The binder covers a surface of mixed character on its target, a DUF4286 domain-containing protein from Sporocytophaga. A helical stretch presents acidic side chains among nonpolar and aromatic ones, and a strand lies alongside it.

Target sequence: MIIYNLTLVSLPEIQTKVLSEIKSNYIPALQKNKHGLNHKVMKVLSGEGNESTFALQVSFESQDNYISFIDTYEYILIEEIQKKFPNQVMPFATLLEEL

Starting binder, a nanobody: QVQLVESGGGLVQPGGSLRLSCAASGFILRRYDMGWFRQDPGKEREFVAALQKYTDISAYADSVKGRFTISRDNAKNTLYLQMNNPKPEDTAVYYCARYLDYHGAEDPKYVTYWGQGTQVTVSS

The predicted pose of the binder on its target:
């Protein structure tokens, strides 16, 4: 299982808005456009400002499916986040493999 | 089809400057993590610099930090490496790279596409 892990670091004062957008817009749009098998959002509990940090995880059956997502949709997701939260959310993407 | 074409290599004197370019085609450069590697004959490719997609957060090998600058021009779909104050040990073939995973930025195995390379020679 290949996992696209998108870490979203934001200012504490907007964290409720960020979580709302993940649950109400980003995950439903991923599901509607059939990107990924599973979609999870998690709160990062450790480190400085962890209440302001979320991880959005999208699972894929294969690296090819992940590459297709990157080529066709990931930039739309990132642009939508940056448009909604200009200079307020810092995205970091990491590729993981479930062992 | 994805292509990366490096240019701007050549002979430079120590303390001078040189700017390498990497023209990307077949994809939009800012949508991908990008980097520069270099290689001496008979050795593995060595990480030089990387530029994270969308945020422009950069990383550098310790040996070039403060002297080299990675950047991009989105309008020209081109990645740059500005090489200031080059040293003889910077002599190598320089390769433009498109990553699979930025968090493996220093490891060439996480590169999915390479350019052809451009020679940089730093001489007295």
């Amino acid at each position: 299982m290949i996992i696209y892990n998108l870490t979203l670091v934001s200012l504490p004062e907007i964290q409720t808005k960020v979580l709302s957008e993940i649950k109400s817009n980003y995950i439903p749009a991923l599901q509607k456009n059939k990107h990924g098998l599973n979609h999870k959002v998690m709160k990062v509990l450790s480190g400085e400002g962890n209440e302001s940090t979320f991880a959005l995880q999208v699972s894929f059956e294969s690296q090819d499916n992940y590459i297709s997502f990157i080529d066709t949709y990931e930039y739309i997701l990132i642009e939508e986040i940056q448009k909604k939260f200009p200079n307020q959310v810092m995205p970091f993407a990491t590729l993981l493999e479930e062992l | 089809q994805v292509q990366l074409v490096e240019s701007g290599g050549g002979l430079v004197q120590p303390g001078g400057s040189l700017r390498l370019s990497c023209a990307a085609s077949g994809f939009i450069l800012r949508r991908y993590d990008m980097g520069w590697f270099r290689q001496d004959p008979g050795k593995e490719r060595e990480f030089v610099a990387a530029l994270q997609k969308y945020t422009d957060i950069s990383a550098y090998a310790d040996s070039v930090k403060g002297r080299f600058t990675i950047s991009r021009d989105n309008a020209k779909n081109t990645l740059y490496l500005q090489m200031n104050n080059p040293k003889p040990e910077d002599t190598a073939v320089y390769y433009c790279a498109r990553y699979l995973d930025y968090h493996g930025a220093e490891d060439p195995k996480y590169v999915t596409y390479w350019g052809q390379g451009t020679q940089v020679t730093v001489s007295s």

Every structure and outcome here is computed, and nothing is measured in a laboratory. Numbering runs sequentially along each chain, without an antibody numbering scheme. Each step changes the best binder so far, called the template, and is judged against it.

At the outset, the binder's CDR1 loop (Arg30, Arg31, Tyr32) meets the helical stretch. CDR2 (Lys53, Tyr54, Thr55, Ile57) reaches both helix and strand, as does CDR3 (Leu100, Asp101, His103).

Step 1. Is the pair R31M and L100F predicted to be harmful or helpful?

Result: Very harmful, apparently. In the template, Arg31 rests against the target's Tyr75, and Leu100 against its Gln63, Tyr66 and Leu95. Methionine removes a positive charge near an acidic helix, and phenylalanine adds bulk. The variant cannot be placed reliably on the target, and neither change can be blamed separately.

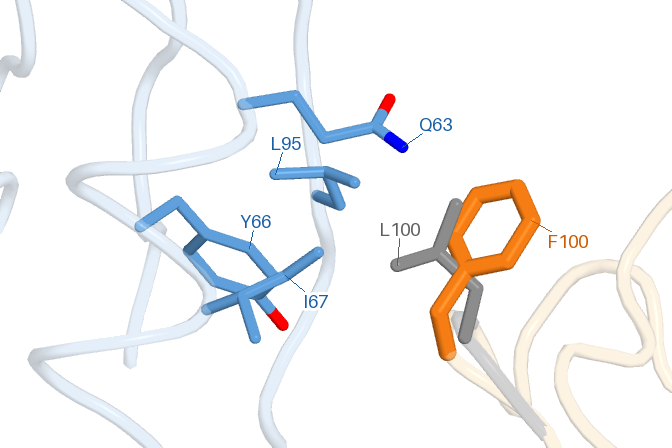
L100F laid onto the earlier design's pose near the target's Gln63, Tyr66, Ile67 and Leu95, with the old side chain gray, the new one orange and target residues blue. Only one of the repeated predictions is pictured each time, with dashes for its possible hydrogen bonds; some don't hold up in repeat predictions, and the text doesn't count them.

Step 2. Does Y54R improve predicted binding?

Result: No, it makes it far worse. Tyr54 lies on the target's Tyr75 and Ile78, whereas the arginine variant has no dependable pose. A flexible, charged side chain is probably a poor cover for this nonpolar patch.

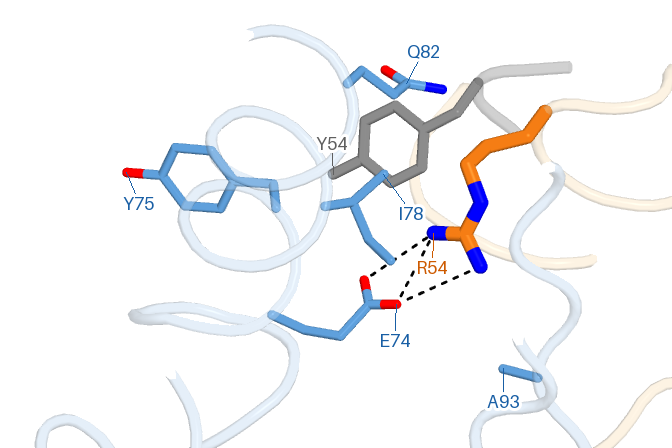
Y54R with the target's Glu74, Tyr75 and Ile78.

Step 3. Is predicted binding enhanced by Y32S?

Result: No, diminished. Tyr32 leans on the target's Ile70 and hydrogen-bonds to its Asp71, while serine makes no lasting contact. A small polar group likely leaves Ile70 uncovered, and a new hydrogen bond from the binder's Leu100 backbone to the target's Tyr66 does not compensate.

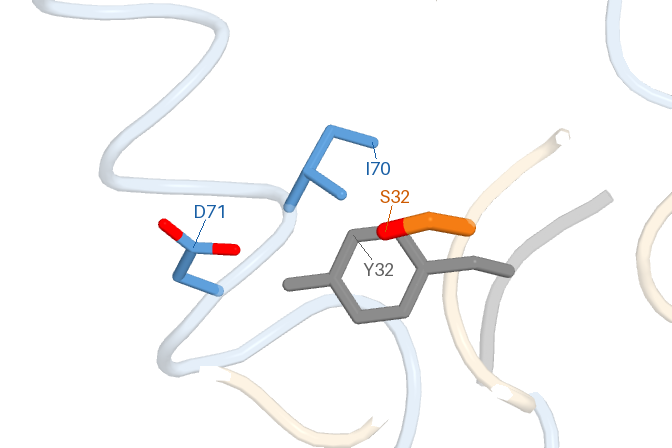
Y32S with the target's Ile70 and Asp71.

Step 4. Determine whether D101N retains, exceeds or falls short of the template's predicted binding.

Result: It exceeds it, and D101N enters the template. Asn101 keeps aspartate's contact with the target's Leu95 and adds a hydrogen bond to that residue's backbone. The amide can donate hydrogen bonds and puts no negative charge against an acidic target, and either property may help. The binder's Tyr54 also gains contact with the target's Ala93 and Glu74, hydrogen-bonding to the latter.

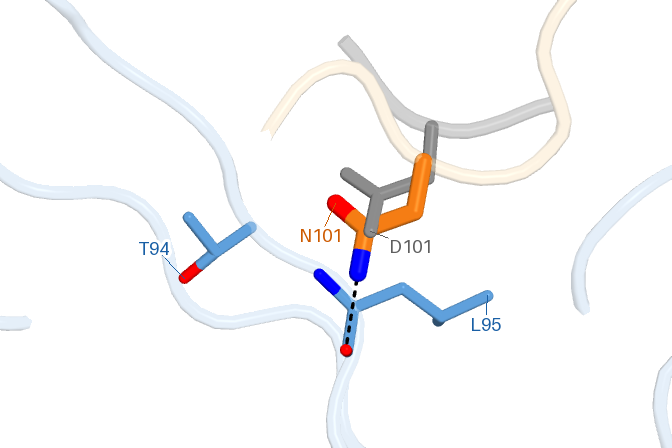
D101N with the target's Thr94 and Leu95.

Step 5. Assume Y54F is introduced. Is binding predicted to drop?

Result: No, it is predicted to stay level, and the template stands. Losing the hydroxyl removes hydrogen bonds to the target's Tyr4 and Glu74. Contact with its Ala93 also goes, but the ring still sits against Glu74, Ile78 and Pro91. The ring therefore seems to matter more than the hydroxyl.

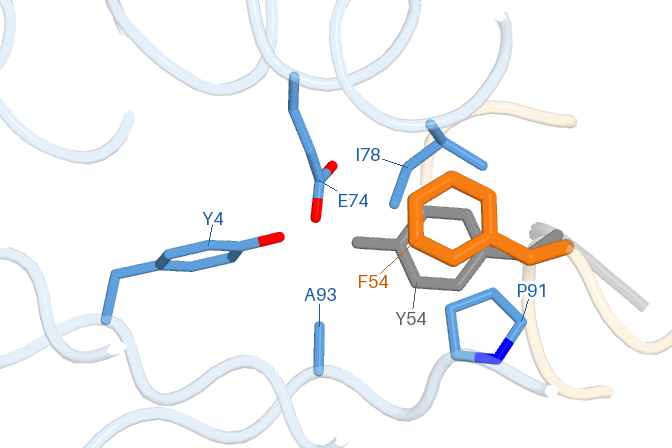
Y54F with the target's Tyr4, Glu74, Ile78, Pro91 and Ala93.

Step 6. Is G104L expected to be harmful or helpful?

Result: Neither, apparently, and it is not kept. Gly104 in CDR3 has no regular partner, and leucine only grazes the target's Leu95. Other contacts may roughly cancel: the binder's Arg98 gains a salt bridge to the target's Asp71, for example, while Tyr54 lets go of the target's Glu74.

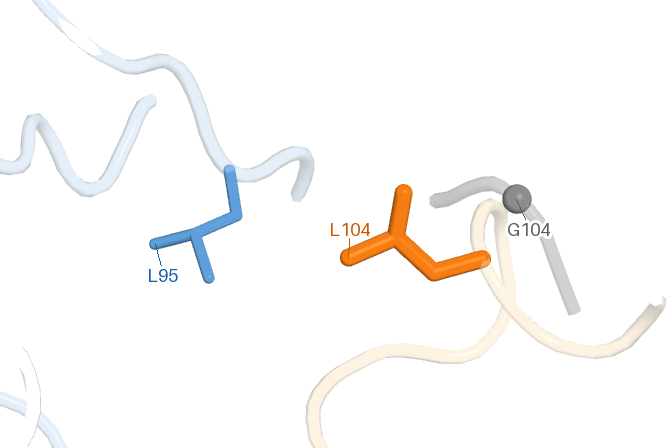
G104L with the target's Leu95, the old binder laid onto the new pose.

Step 7. Do Q52N, Y54L and N101H together improve predicted binding?

Result: No, they are roughly neutral, and none is kept. Position 52 loses a faint contact with the target's Phe92. Leu54 gives up tyrosine's hydrogen bonds but lies against the target's Ile78, Phe92 and Ala93. His101 bonds to the strand backbone at Ala93 instead of Leu95 and touches Ala93 through Leu95. Gains could be masking losses here.

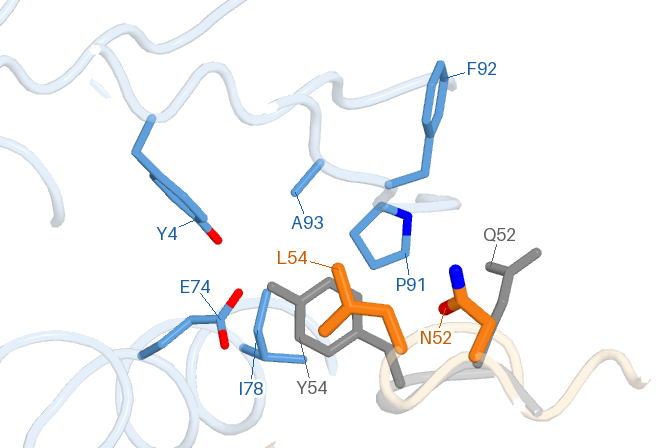
Y54L and Q52N with the target's Glu74, Ile78, Phe92 and Ala93.

Step 8. Is predicted binding enhanced by the R30K, R31K and Y32N variant?

Result: No, greatly diminished. Position 30 loses what is by now a marginal contact with the target's Glu79. Lys31 still meets the target's Tyr75 but lacks arginine's hydrogen bond to the Asp71 backbone, and Asn32 only brushes Ile70 and Asp71. Preserving CDR1's charge is evidently not enough, though the cost cannot be divided among the changes.

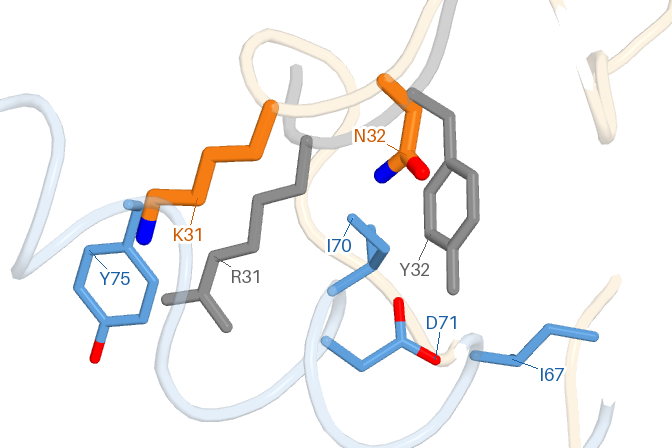
R31K and Y32N with the target's Ile70, Asp71 and Tyr75.

Step 9. Determine whether Y32N, L100N and N101V together retain, exceed or fall short of the template's predicted binding.

Result: They fall far short, and no trustworthy pose emerges. Asparagines replace the side chains covering the target's Ile70 and Leu95, and valine cannot make Asn101's side-chain hydrogen bond. Any of these losses could contribute.

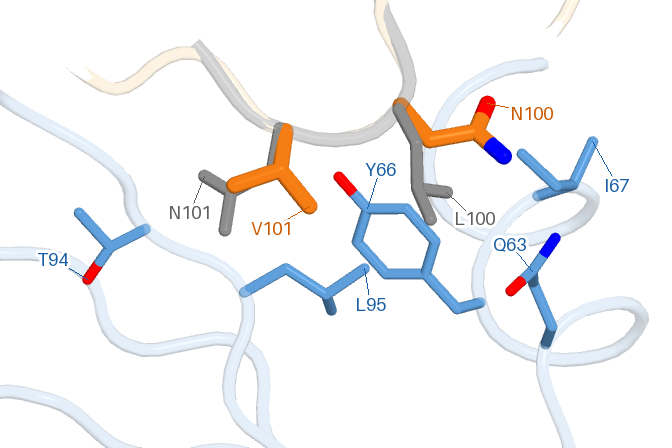
L100N and N101V laid onto the earlier design's pose near the target's Gln63, Tyr66, Thr94 and Leu95.

Step 10. Assume Y54R is introduced, now alongside Asn101. Is binding predicted to drop?

Result: Yes, it is predicted to drop sharply, again without a reliable pose. Tyr54 here hydrogen-bonds to the target's Tyr4 and Glu74 and covers its Ile78, Pro91 and Ala93. Arginine could in principle pair with Glu74, but the nonpolar surroundings appear to count for more.

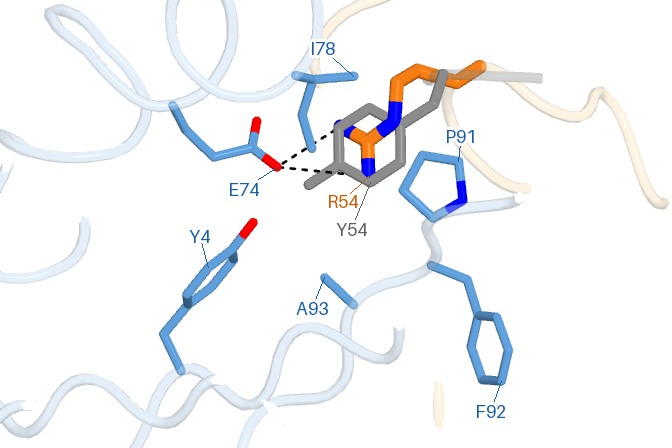
Y54R with the target's Tyr4, Glu74, Ile78, Pro91 and Ala93.

Step 11. Is Y99P predicted to be harmful or helpful?

Result: Helpful, apparently, and it joins the template. Neither residue at this CDR3 position holds a contact with the target, so the effect is presumably indirect. Proline restricts the backbone and may position its neighbours: Arg98 gains a salt bridge to the target's Asp71, and Leu100 gains packing and a backbone hydrogen bond with the target's Tyr66. Similar contacts arise in step 6 without benefit, so they are not a full explanation.

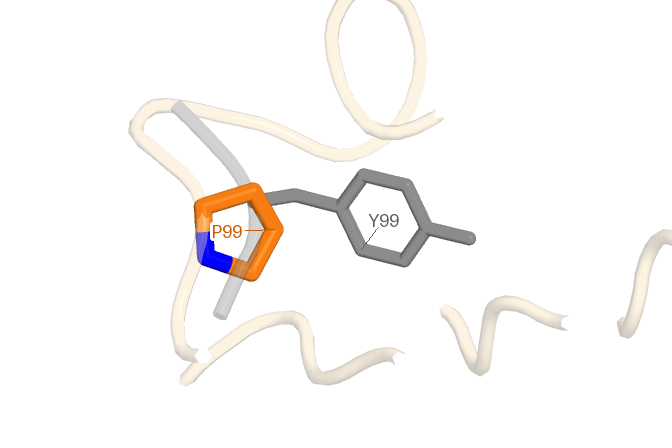
Y99P, with no target residue close enough to be drawn.

Step 12. Do K53E, Y54V and N101V together improve predicted binding?

Result: No, they make it far worse, leaving no credible pose. Lys53 forms a salt bridge with the target's Glu74, which glutamate would be expected to repel. The valines also replace Tyr54 on the target's Ile78 and Asn101 on its Leu95, so charge reversal is only one suspect.

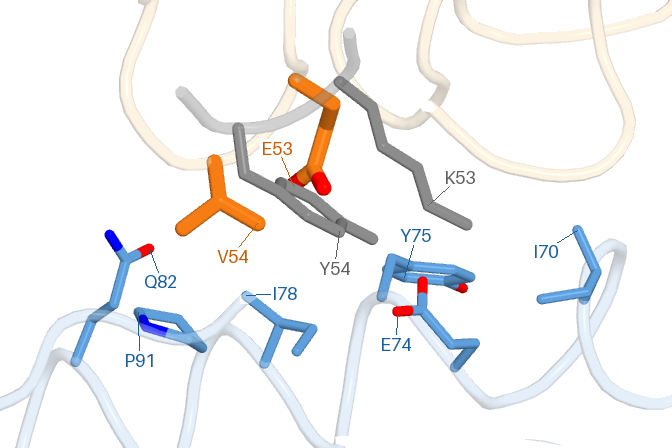
Y54V and K53E with the target's Glu74, Tyr75 and Ile78.

Step 13. Is predicted binding enhanced by the R31E, Y32N and K53P variant?

Result: No, severely diminished, and the binder's placement becomes uncertain. The changes remove Arg31 from the target's Tyr75, Tyr32 from its Ile70 and Asp71, and Lys53 from its Glu74. Together they make the binder more negative opposite an acidic helix, a plausible part of the loss.

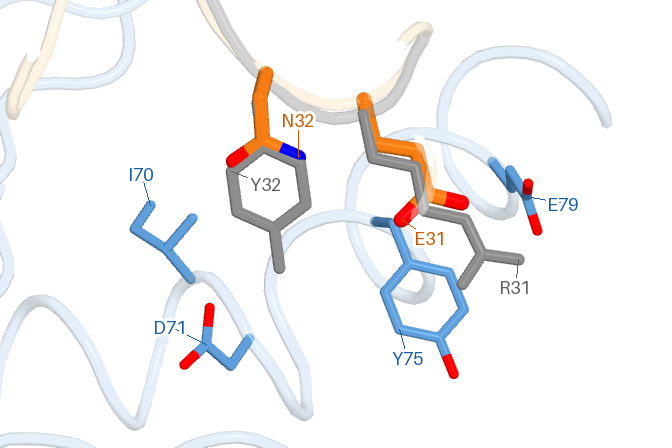
R31E and Y32N laid onto the earlier design's pose near the target's Ile70, Asp71, Tyr75 and Glu79.

Step 14. Determine whether Y32F, D56G and K109N together retain, exceed or fall short of the template's predicted binding.

Result: They exceed it, and all three are carried forward. Phe32 packs against the target's Ile70 and Asp71 without tyrosine's hydrogen bond. Positions 56 and 109 make no consistent contact before or after. The target's Glu79 gains a salt bridge from Arg31 and a hydrogen bond from Tyr54, which gives up its bond to Glu74. This rearrangement may explain the gain, but no single change can be credited.

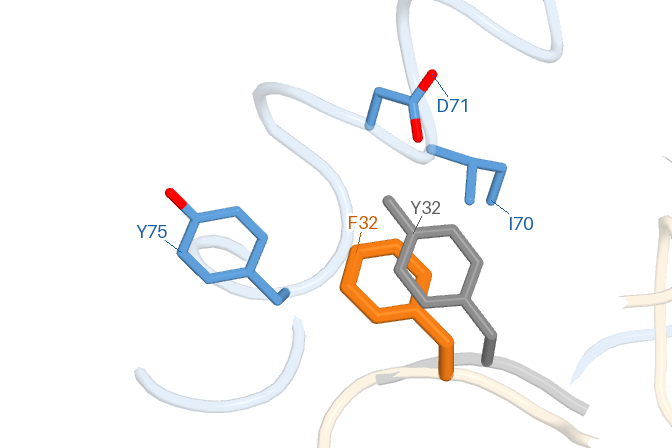
Y32F with the target's Ile70, Asp71 and Tyr75.

Step 15. Assume F32V and Y54F are introduced. Is binding predicted to drop?

Result: No, it is predicted to stay about level, and the template is unchanged. Val32 only skims the target's Ile70 and Asp71, while Phe54 leaves Glu79 and lies on Glu74, Tyr75 and Ile78. The binder's Arg31 trades its salt bridge for a hydrogen bond to the target's Tyr75. Comparison with step 3 suggests that position 32 tolerates a small side chain better if it is nonpolar, although the backgrounds differ.

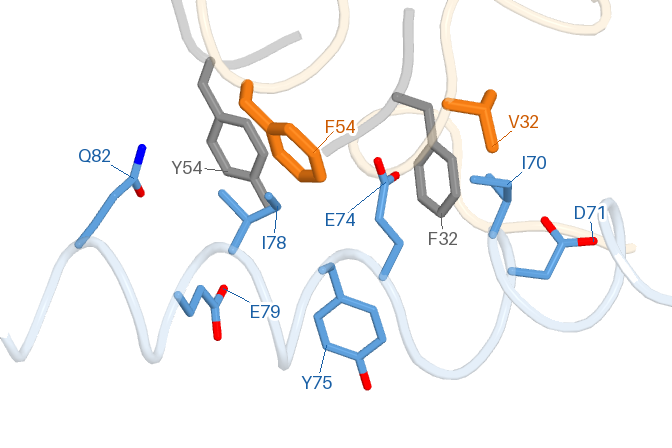
Y54F and F32V with the target's Ile70, Asp71, Glu74, Tyr75 and Ile78.

Step 16. Is G104L expected to be harmful or helpful in the present template?

Result: Harmful, apparently. Unlike glycine, Leu104 settles against the target's Leu95, as does the binder's His103, but Asn101 loses the hydrogen bond it now makes to the target's Ala93 backbone. Leucine may shift the loop unfavorably here, although the same change is neutral in step 6.

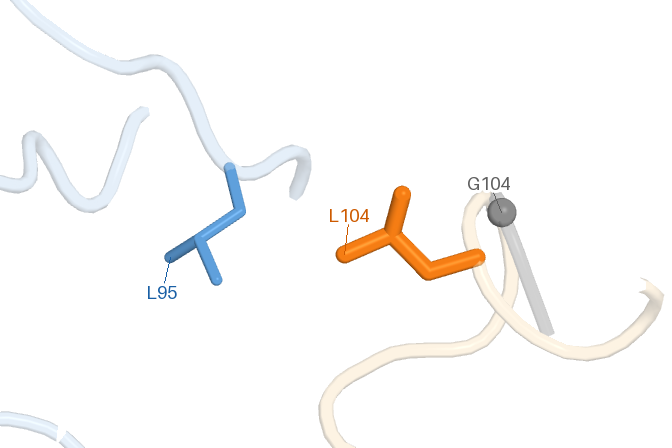
G104L with the target's Leu95.

Step 17. Do L100Y and H103S together improve predicted binding?

Result: Yes, and both enter the template. Tyr100 keeps leucine's packing on the target's Gln63, Tyr66, Ile67 and Leu95 and its backbone hydrogen bond to Tyr66, and adds a hydrogen bond to Gln63. Ser103 touches the target's Thr94, as histidine does. The added bond is a plausible cause, but neither change is tested alone.

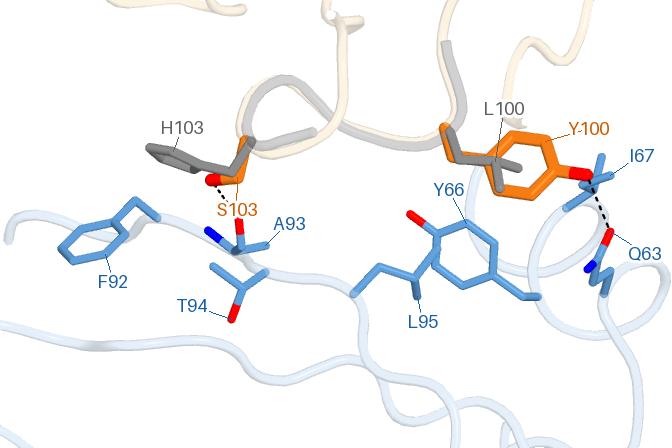
L100Y and H103S with the target's Gln63, Tyr66, Ile67, Thr94 and Leu95.

Step 18. Is predicted binding enhanced by R31H?

Result: No, greatly diminished. His31 still rests on the target's Tyr75, but a hydrogen bond to Glu79 replaces arginine's salt bridge, and the binder's Tyr54 loses Glu79 altogether. Histidine is shorter and mostly uncharged. Because step 15 tolerates losing the salt bridge with arginine still present, reach and overall charge may matter more than that particular pairing.

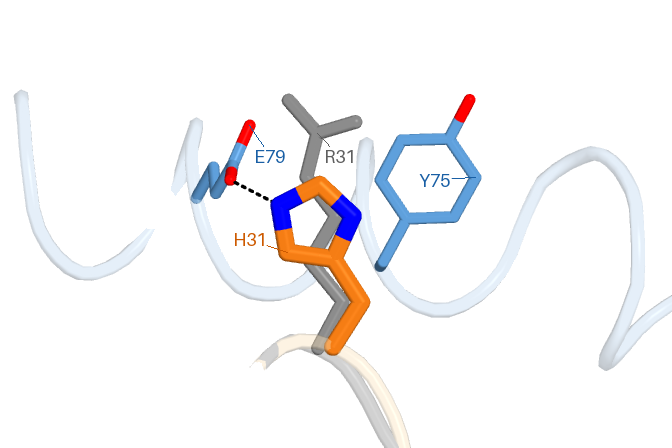
R31H with the target's Tyr75 and Glu79.

Step 19. Determine whether Y54L retains, exceeds or falls short of the template's predicted binding.

Result: It falls far short. Leu54 keeps the target's Ile78 and reaches Pro91 but loses tyrosine's packing and hydrogen bond with Glu79. Phenylalanine also gives these up in step 15 with no net cost, which points to the missing ring. Leucine is tolerated in step 7, however, where the template and accompanying changes may compensate.

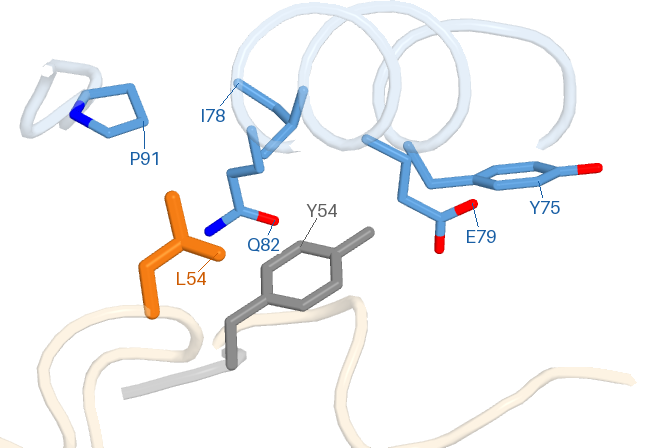
Y54L with the target's Tyr75, Ile78, Glu79 and Pro91.

The best design overall is the template from step 17. It carries Y32F, D56G, Y99P, L100Y, D101N, H103S and K109N, and is predicted to bind far better than the starting nanobody, with a confidently modelled interface.

Final sequence: QVQLVESGGGLVQPGGSLRLSCAASGFILRRFDMGWFRQDPGKEREFVAALQKYTGISAYADSVKGRFTISRDNAKNTLYLQMNNPKPEDTAVYYCARPYNYSGAEDPNYVTYWGQGTQVTVSS

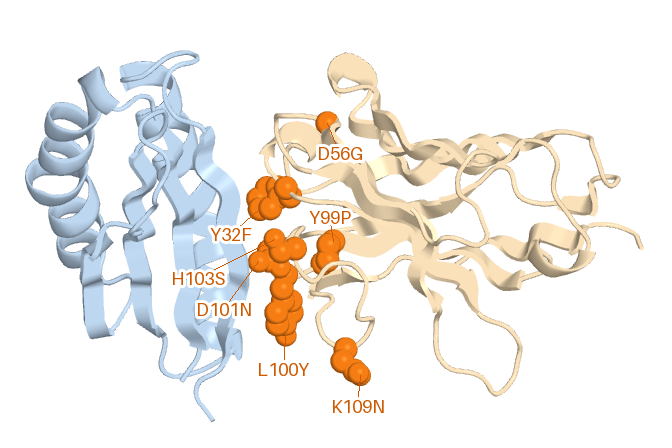
The whole final complex, with the target pale blue, the binder pale orange and side chains that differ from the start shown as orange spheres.

Against this target, the predictions favor positive charges facing the acidic helix and aromatic rings covering its nonpolar patches. Arg31 spans the target's Tyr75 and Glu79. Lys53 and Arg98 pair with the target's Glu74 and Asp71, though neither is tested alone. Position 54 most dependably takes tyrosine or phenylalanine over the target's Ile78, and position 32 suits a side chain with a nonpolar face toward the target's Ile70.

In CDR3, the predictions favor proline at 99 and asparagine rather than aspartate at 101, where a neutral group can bond to the target's strand backbone. They also favor Tyr100, lying between the target's helix and Leu95, in combination with Ser103. The binder's Thr112 and Tyr113 add untested contacts with the target's Ile67 and Asp71.

The predictions argue against arginine at 54, histidine at 31, small polar residues at 32 and, less firmly, acidic residues facing the helix. Leucine at 54 or 104 is neutral in one setting and costly in another, so both are best avoided in the final design.